# Designing a minibinder for a DUF1579 protein

The target is a DUF1579 domain-containing protein from Actinomycetes.

Target sequence: MLFGRFVGSWHLEWTGGDQSVPTTGELHFGWVLGGRAIQDIWIVPARGQPGESQPRLAFHGSTVRFYDPTIGAWRSTWIEPINGRVRRFIGRPDGEDILLLSDEDDPQLRWRFTGIEPDSFIWRAETSHDGGTTWHFDEQMLATRTTSSAVG

Starting binder sequence: GKKKKDSDSSSDKKTKALRKFLREYIEFLEKKIASYRRQRRRLEAQLKRREKKGNDDSNKESIEIIETAIKQLPSYIRAAEKQKRKMKKMLANL

Predicted starting complex, target first:
């Protein structure tokens, strides 16, 4: 279960574009569709944070992922209505990492989960303008598991 | 009278609300700093493990990403500590 290890809730630190100070976010993974798929929900900035009187969402979206044995890989669809995004990826293990590639987008997208531990990981998004020959930084999430998700 | 006018009760209520937000924000910043320090330690440990595994392309790219995060975390810690000092100063002056 490539993505099942992420089930639970996570604290995020998001940086995108030329942003040098991270923004707090939250991430939740759970099984859906009778255990046939895993869903995540990404929220930036995090809800209900003290000192944020009017949180204007940068994004609030969901991914649904399932393994497709006909291609030997995971199909992954990101839906994010604040920015009007629908993004489709093919996901595969890549060493200790998880790599997600989208050929349907221009520029082409690559998302990676790396630094994976039971309670922490890095997520990185990159773009390519040359068919996947070179990749340029787009966004990063530093993720740490919340303790409430481990003890119910 | 001895008690401030009831119109001043609204000002006292605003001050108490601001004090509450500042204490909560300080606590949030403390948790954020602790989380950054913990993640730095975990990433440093993973970096050591990955450096022992050799240099396939996937491992090499992951090492670069992990090293970048380790280098960023001190500045995130310093920014959060600076903001915490500002909030503590504001709280002390209420």

Every structure and binding outcome described here is computed, with none measured by experiment.

## 1. R50Y and K53F

In the binder's first helix, Arg50 forms salt bridges with the target's Glu96 and Asp97, and Lys53 with Glu96. What happens when both become aromatic?

Prediction: The modelled interface deteriorates sharply. Tyr50 only grazes Glu96, and Phe53 finds no stable partner. This acidic patch probably needs positive charge, which neither ring supplies.

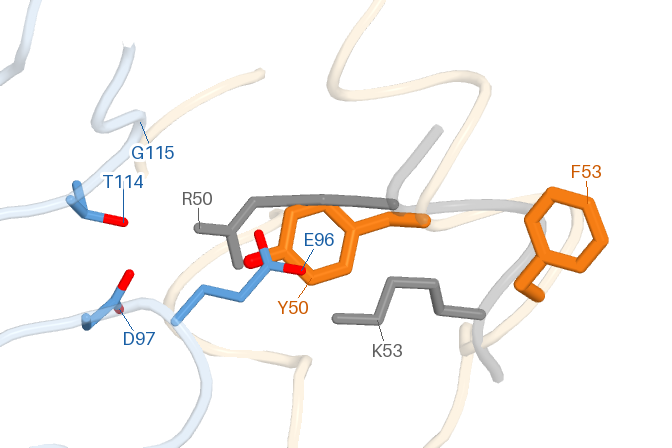
R50Y and K53F near the target's Glu96 and Asp97, with old side chains gray, new ones orange and target residues blue. Dashes in these pictures mark polar contacts in a single prediction; only those that persist from model to model count as bonds in the text.

## 2. R42Y and Q46K

On the same helix, Arg42 pairs with the target's Asp119, while Gln46 rests on Gly115 and hydrogen-bonds to Glu117 and the Ile116 backbone. How do tyrosine and lysine compare?

Prediction: This mutant is expected to be a much weaker binder. Lys46 bonds to Glu117, Ser120 and the Gly115 backbone, but Tyr42 makes no lasting contact and the binder shifts. The new bonds apparently cannot replace the old network.

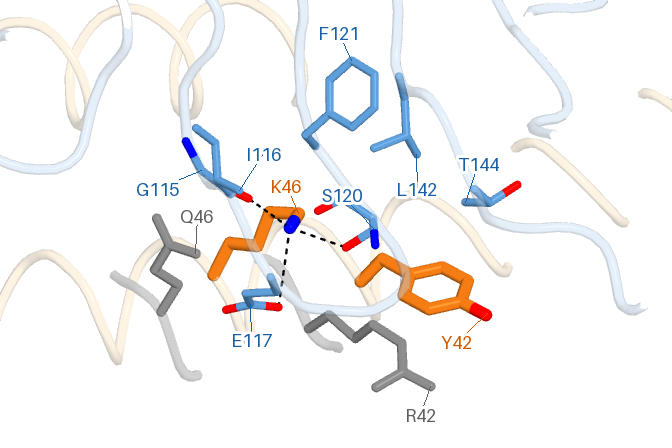
R42Y and Q46K with the target's Gly115, Ile116, Glu117 and Ser120.

## 3. I66L

Ile66, in the binder's second helix, lies against the target's Gly115. Does its branching matter?

Prediction: Expected affinity is essentially unchanged. Leu66 merely brushes Gly115 and Ile122, suggesting that a close fit here contributes little. The starting design remains the current lead.

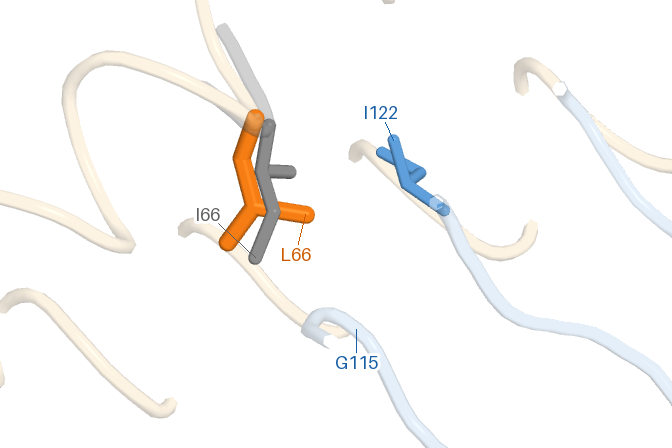
I66L beside the target's Gly115 and Ile122.

## 4. Y76W

Farther along the second helix, Tyr76 packs against the target's Pro22 and Leu142. What does a larger ring do?

Prediction: The edit is expected to enhance affinity, and this mutant becomes the current lead. Trp76 keeps both contacts and adds Glu13 and Thr15, while the binder's Ala69 settles against Leu142. The wider coverage plausibly outweighs a few contacts lost elsewhere.

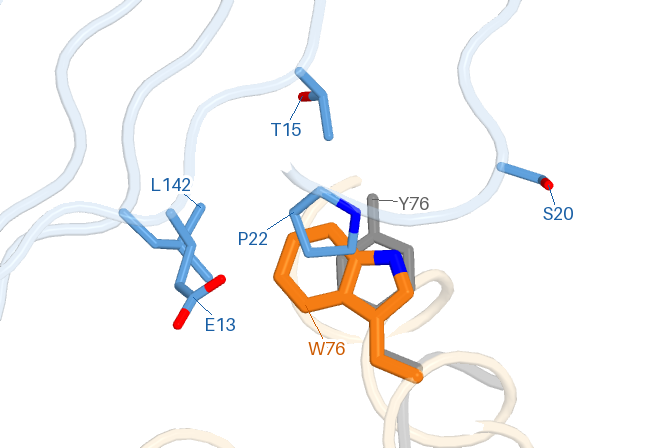
Y76W among the target's Glu13, Thr15, Pro22 and Leu142.

## 5. W76L

Trp76 now touches the target's Glu13, Thr15, Pro22 and Leu142. Must this residue be aromatic?

Prediction: The modelled interaction is about as strong as before. Leu76 contacts Thr15 and Gln19, and the binder's Phe28 and Lys32 take up Pro22. Reaching Thr15, as both leucine and tryptophan do, may matter more than having a ring. The current lead keeps Trp76.

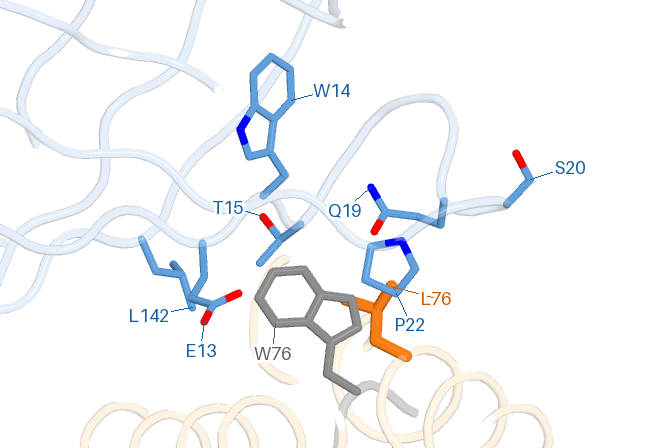
W76L near the target's Glu13, Thr15, Gln19, Pro22 and Leu142.

## 6. Q83M

Gln83, late in the binder's second helix, has no steady target contact. Would hydrophobic methionine find one?

Prediction: The edit is computed to be neutral and is not kept. Met83 also stays unengaged, probably explaining the indifference.

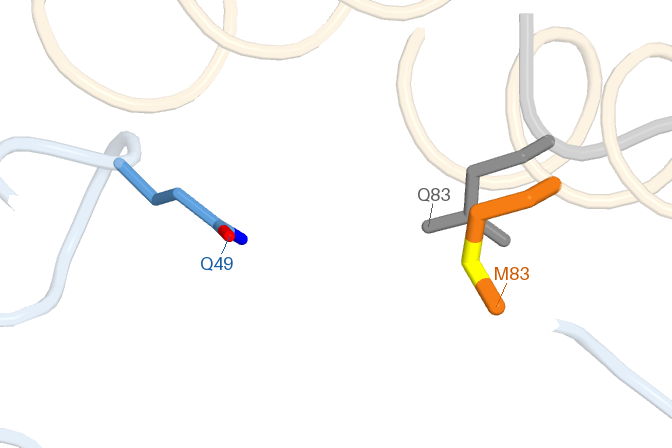
Q83M with the target's Gln49.

## 7. L29M and S62D

The binder's Leu29 has no stable target partner, while Ser62 hydrogen-bonds to the target's Thr114. What follows from methionine at the first site and aspartate at the second?

Prediction: The pair is computed to be highly unfavorable. No reliable binding arrangement emerges, so new contacts cannot be assigned. Repulsion between Asp62 and the target's nearby Asp97 is plausible, though neither edit is tested alone.

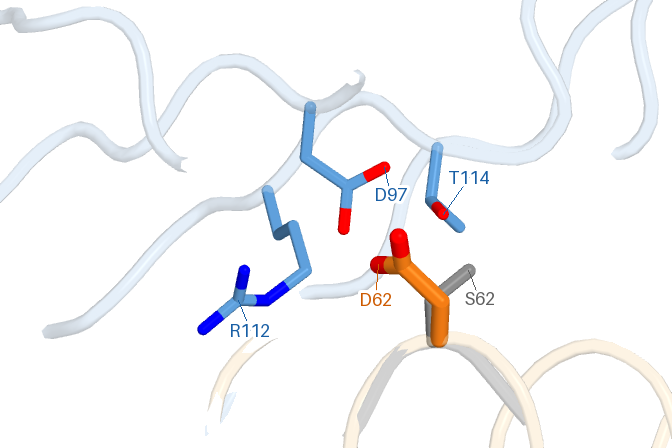
S62D laid onto the earlier design's pose, near the target's Asp97, Arg112 and Thr114.

## 8. Y36K and A69V

Tyr36 in the first helix packs against and hydrogen-bonds to the target's Glu13, and Ala69 in the second touches Leu142. What do a positive charge and a branched side chain change?

Prediction: The modelled interface improves, and both edits join Trp76 in the current lead. Lys36 forms a salt bridge with Glu13, and Val69 spans Ile122 and Leu142. Charge pairing and fuller hydrophobic packing could each help, but their shares cannot be separated.

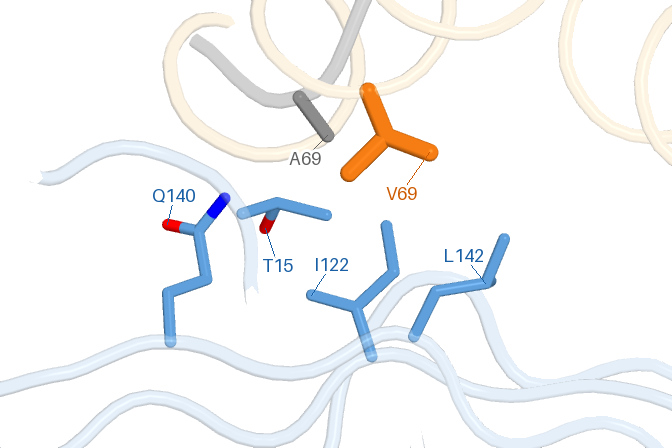
A69V beside the target's Ile122, Gln140 and Leu142.

## 9. Q46N and K71G

The binder's Gln46 contacts the target's Gly115, Glu117 and Ile116 backbone, whereas Lys71 has no steady partner. What if both are shortened?

Prediction: These edits are expected to reduce affinity. Asn46 retains Gly115 and Glu117 but loses the backbone hydrogen bond, presumably for lack of reach. Gly71 remains out of contact and may also loosen the second helix.

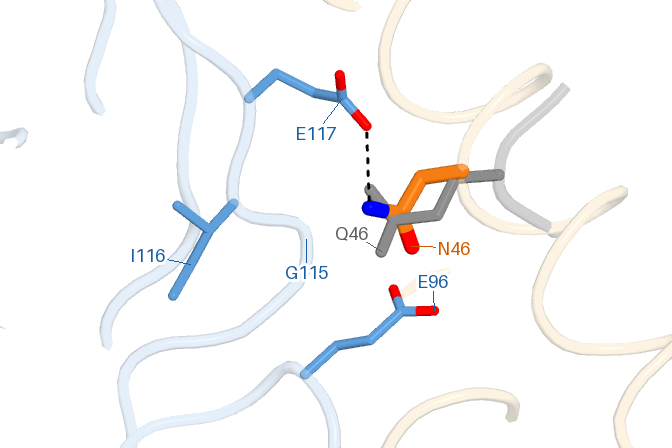
Q46N along the target's Gly115, Ile116 and Glu117.

## 10. L43F and Q46N

The binder's Leu43 packs against the target's Gly115 and Ile122, one turn from Gln46 and its bonds to Ile116 and Glu117. How does asparagine fare with phenylalanine beside it?

Prediction: The modelled interaction gets weaker. Phe43 adds contacts with Ser120, Phe121 and Leu142, yet Asn46 again misses the Ile116 backbone. That recurring loss casts suspicion on Q46N without isolating it.

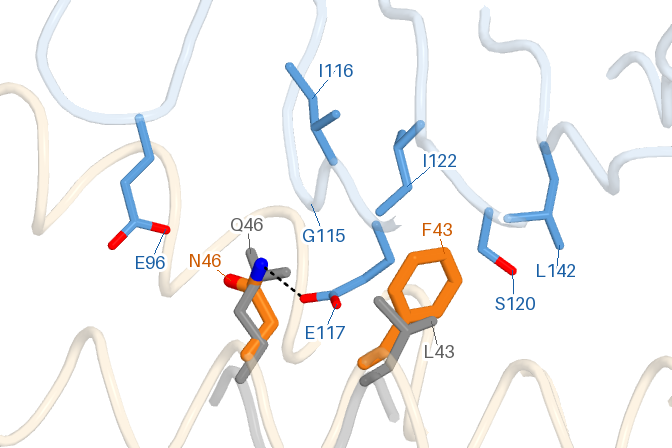
L43F and Q46N near the target's Gly115, Ile116, Glu117, Ile122 and Leu142.

## 11. S58H

Ser58, early in the second helix, hydrogen-bonds to the target's Asp94. Can histidine play that role?

Prediction: Computed affinity holds level, and Ser58 stays. His58 preserves the bond and adds packing against Asp94, so either polar side chain seems adequate.

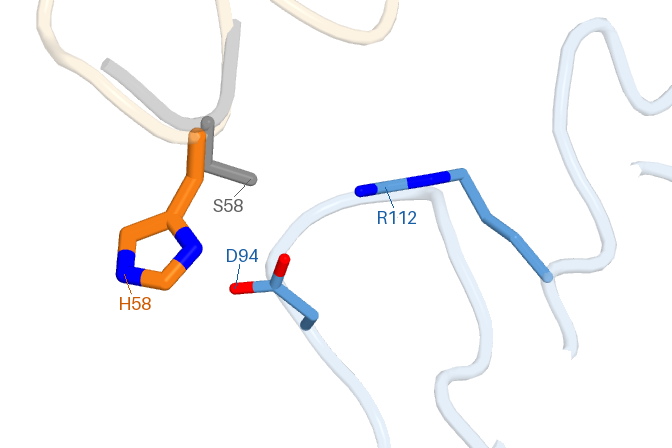
S58H beside the target's Asp94 and Arg112.

## 12. S35I and R50K

In the first helix, Ser35 skims the target's Thr144, while Arg50 leans on Glu96 and pairs with Asp97. What do isoleucine and lysine bring?

Prediction: This mutant is expected to bind about as well as the current lead, which stands. Ile35 packs against the target's His11 and Glu13, and Lys50 pairs with Glu96. The binder shifts, gaining contacts through Phe21, Tyr25 and Phe28 but losing some through Arg42 and Leu43, which may cancel out.

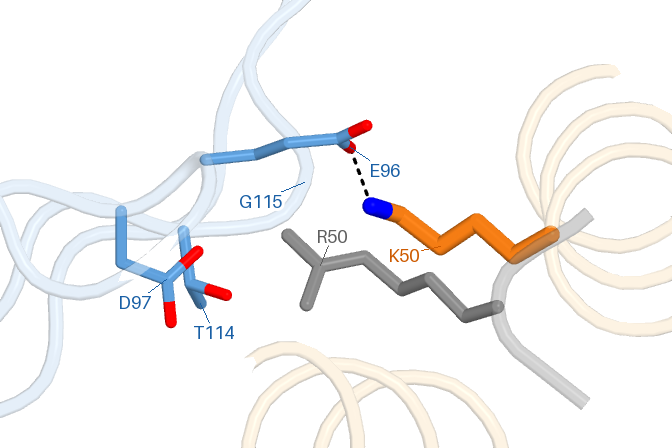
R50K near the target's Glu96 and Asp97.

## 13. K36R

The binder's Lys36 forms a salt bridge with the target's Glu13. Is arginine interchangeable with it?

Prediction: The swap is computed to be unfavorable. Arg36 keeps the bridge, and the binder's distant Ser58 loses its bond to the target's Asp94. Since that bond also disappears with the neutral Q83M, the contacts offer no clear explanation.

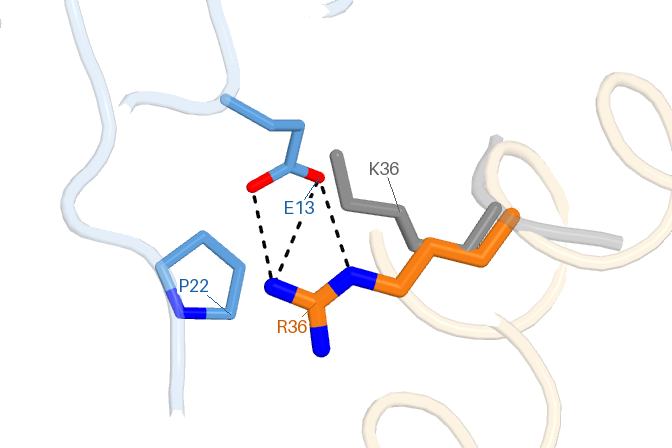
K36R near the target's Glu13 and Pro22, with the old binder laid onto the new pose.

## 14. K32R and L73F

The binder's Lys32 and Leu73 make only glancing contact with the target's Glu13 and Leu142, respectively. What happens when both grow?

Prediction: The modelled interface neither improves nor deteriorates appreciably, and neither edit is kept. Arg32 pairs with Glu13, and Phe73 packs against Leu142. Both contacts may be redundant, since the binder's Lys36 and Val69 already engage those partners.

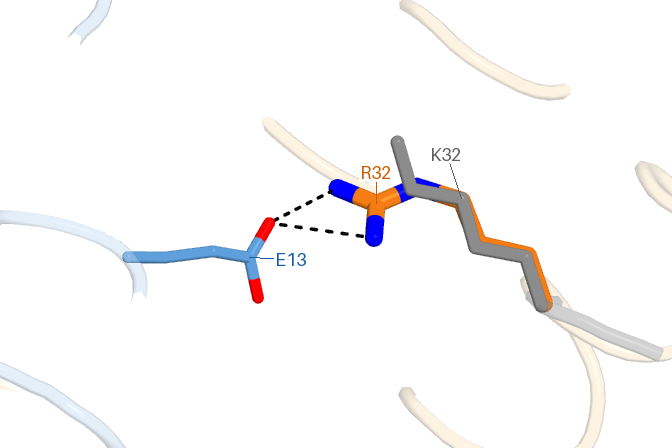
K32R beside the target's Glu13.

## 15. R49L and R50K

The binder's Arg49 pairs with the target's Glu96, and Arg50 with Asp97. What comes of making one hydrophobic while the other stays positive?

Prediction: The edits are expected to reduce affinity greatly. Leu49 has no lasting contact, Lys50 pairs with Glu96, and the binder's Gln46 loses its bond to the target's Ile116 backbone. R50K is tolerated alongside S35I, so losing the charge at 49 is the likelier cause, although the combination may matter.

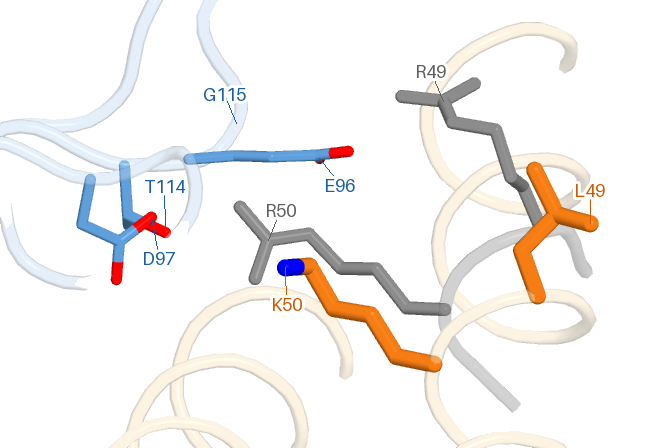
R49L and R50K near the target's Glu96 and Asp97.

## 16. R85A

Arg85, near the end of the second helix, has no steady target contact. Does trimming it matter?

Prediction: No appreciable change in affinity is expected, and the edit is not kept. Ala85 likewise makes no lasting contact, consistent with a site outside the interface.

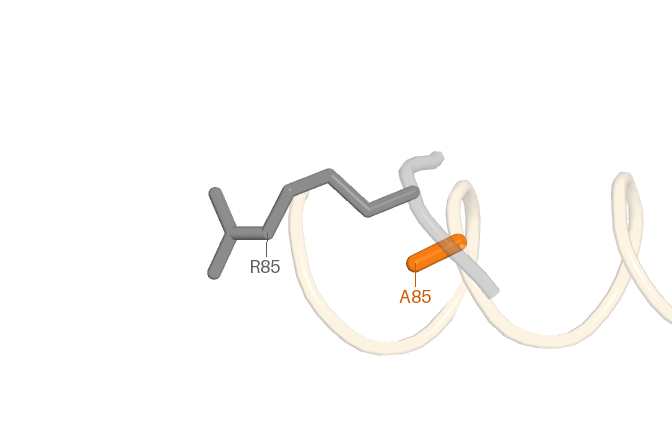
R85A, with no target residue close enough to be drawn.

## What this target wants from a binder

The best design is mutant 8, carrying Y36K, A69V and Y76W. It is expected to be a stronger binder than the starting design, and its interface is modelled with confidence.

Final binder sequence: GKKKKDSDSSSDKKTKALRKFLREYIEFLEKKIASKRRQRRRLEAQLKRREKKGNDDSNKESIEIIETVIKQLPSWIRAAEKQKRKMKKMLANL

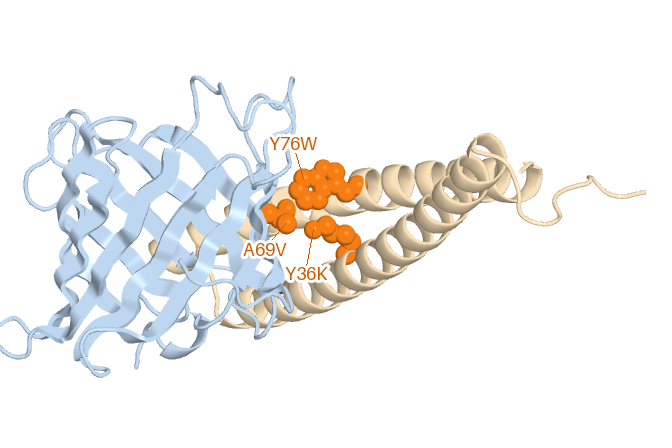
The final complex, with the target pale blue, the binder pale orange and side chains that differ from the start as orange spheres.

Along the first helix, the predictions favor positive side chains facing the target's acids: lysine rather than arginine at 36 for Glu13, Arg42 for Asp119, and Arg49, Arg50 and Lys53 for Glu96 and Asp97. Glutamine at 46 appears to have the length to reach the target's Ile116 backbone.

They also favor hydrophobic cover of the target's Ile122 and Leu142 by the binder's Leu43, Ile65 and Val69, with tryptophan or leucine at 76 reaching the target's Thr15. Alongside, the binder's Ser62 hydrogen-bonds to the target's Asp97 and Thr114, and its Glu61 and Glu64 pair with target arginines, though those glutamates are untested.

The predictions discourage replacing the positive residues at 42, 49, 50 and 53 with uncharged ones, shortening Gln46, or putting an acid at 62, although each warning rests on paired edits. Extra contacts alone do not guarantee a predicted gain, and the edits at 58, 66, 83 and 85 make little computed difference.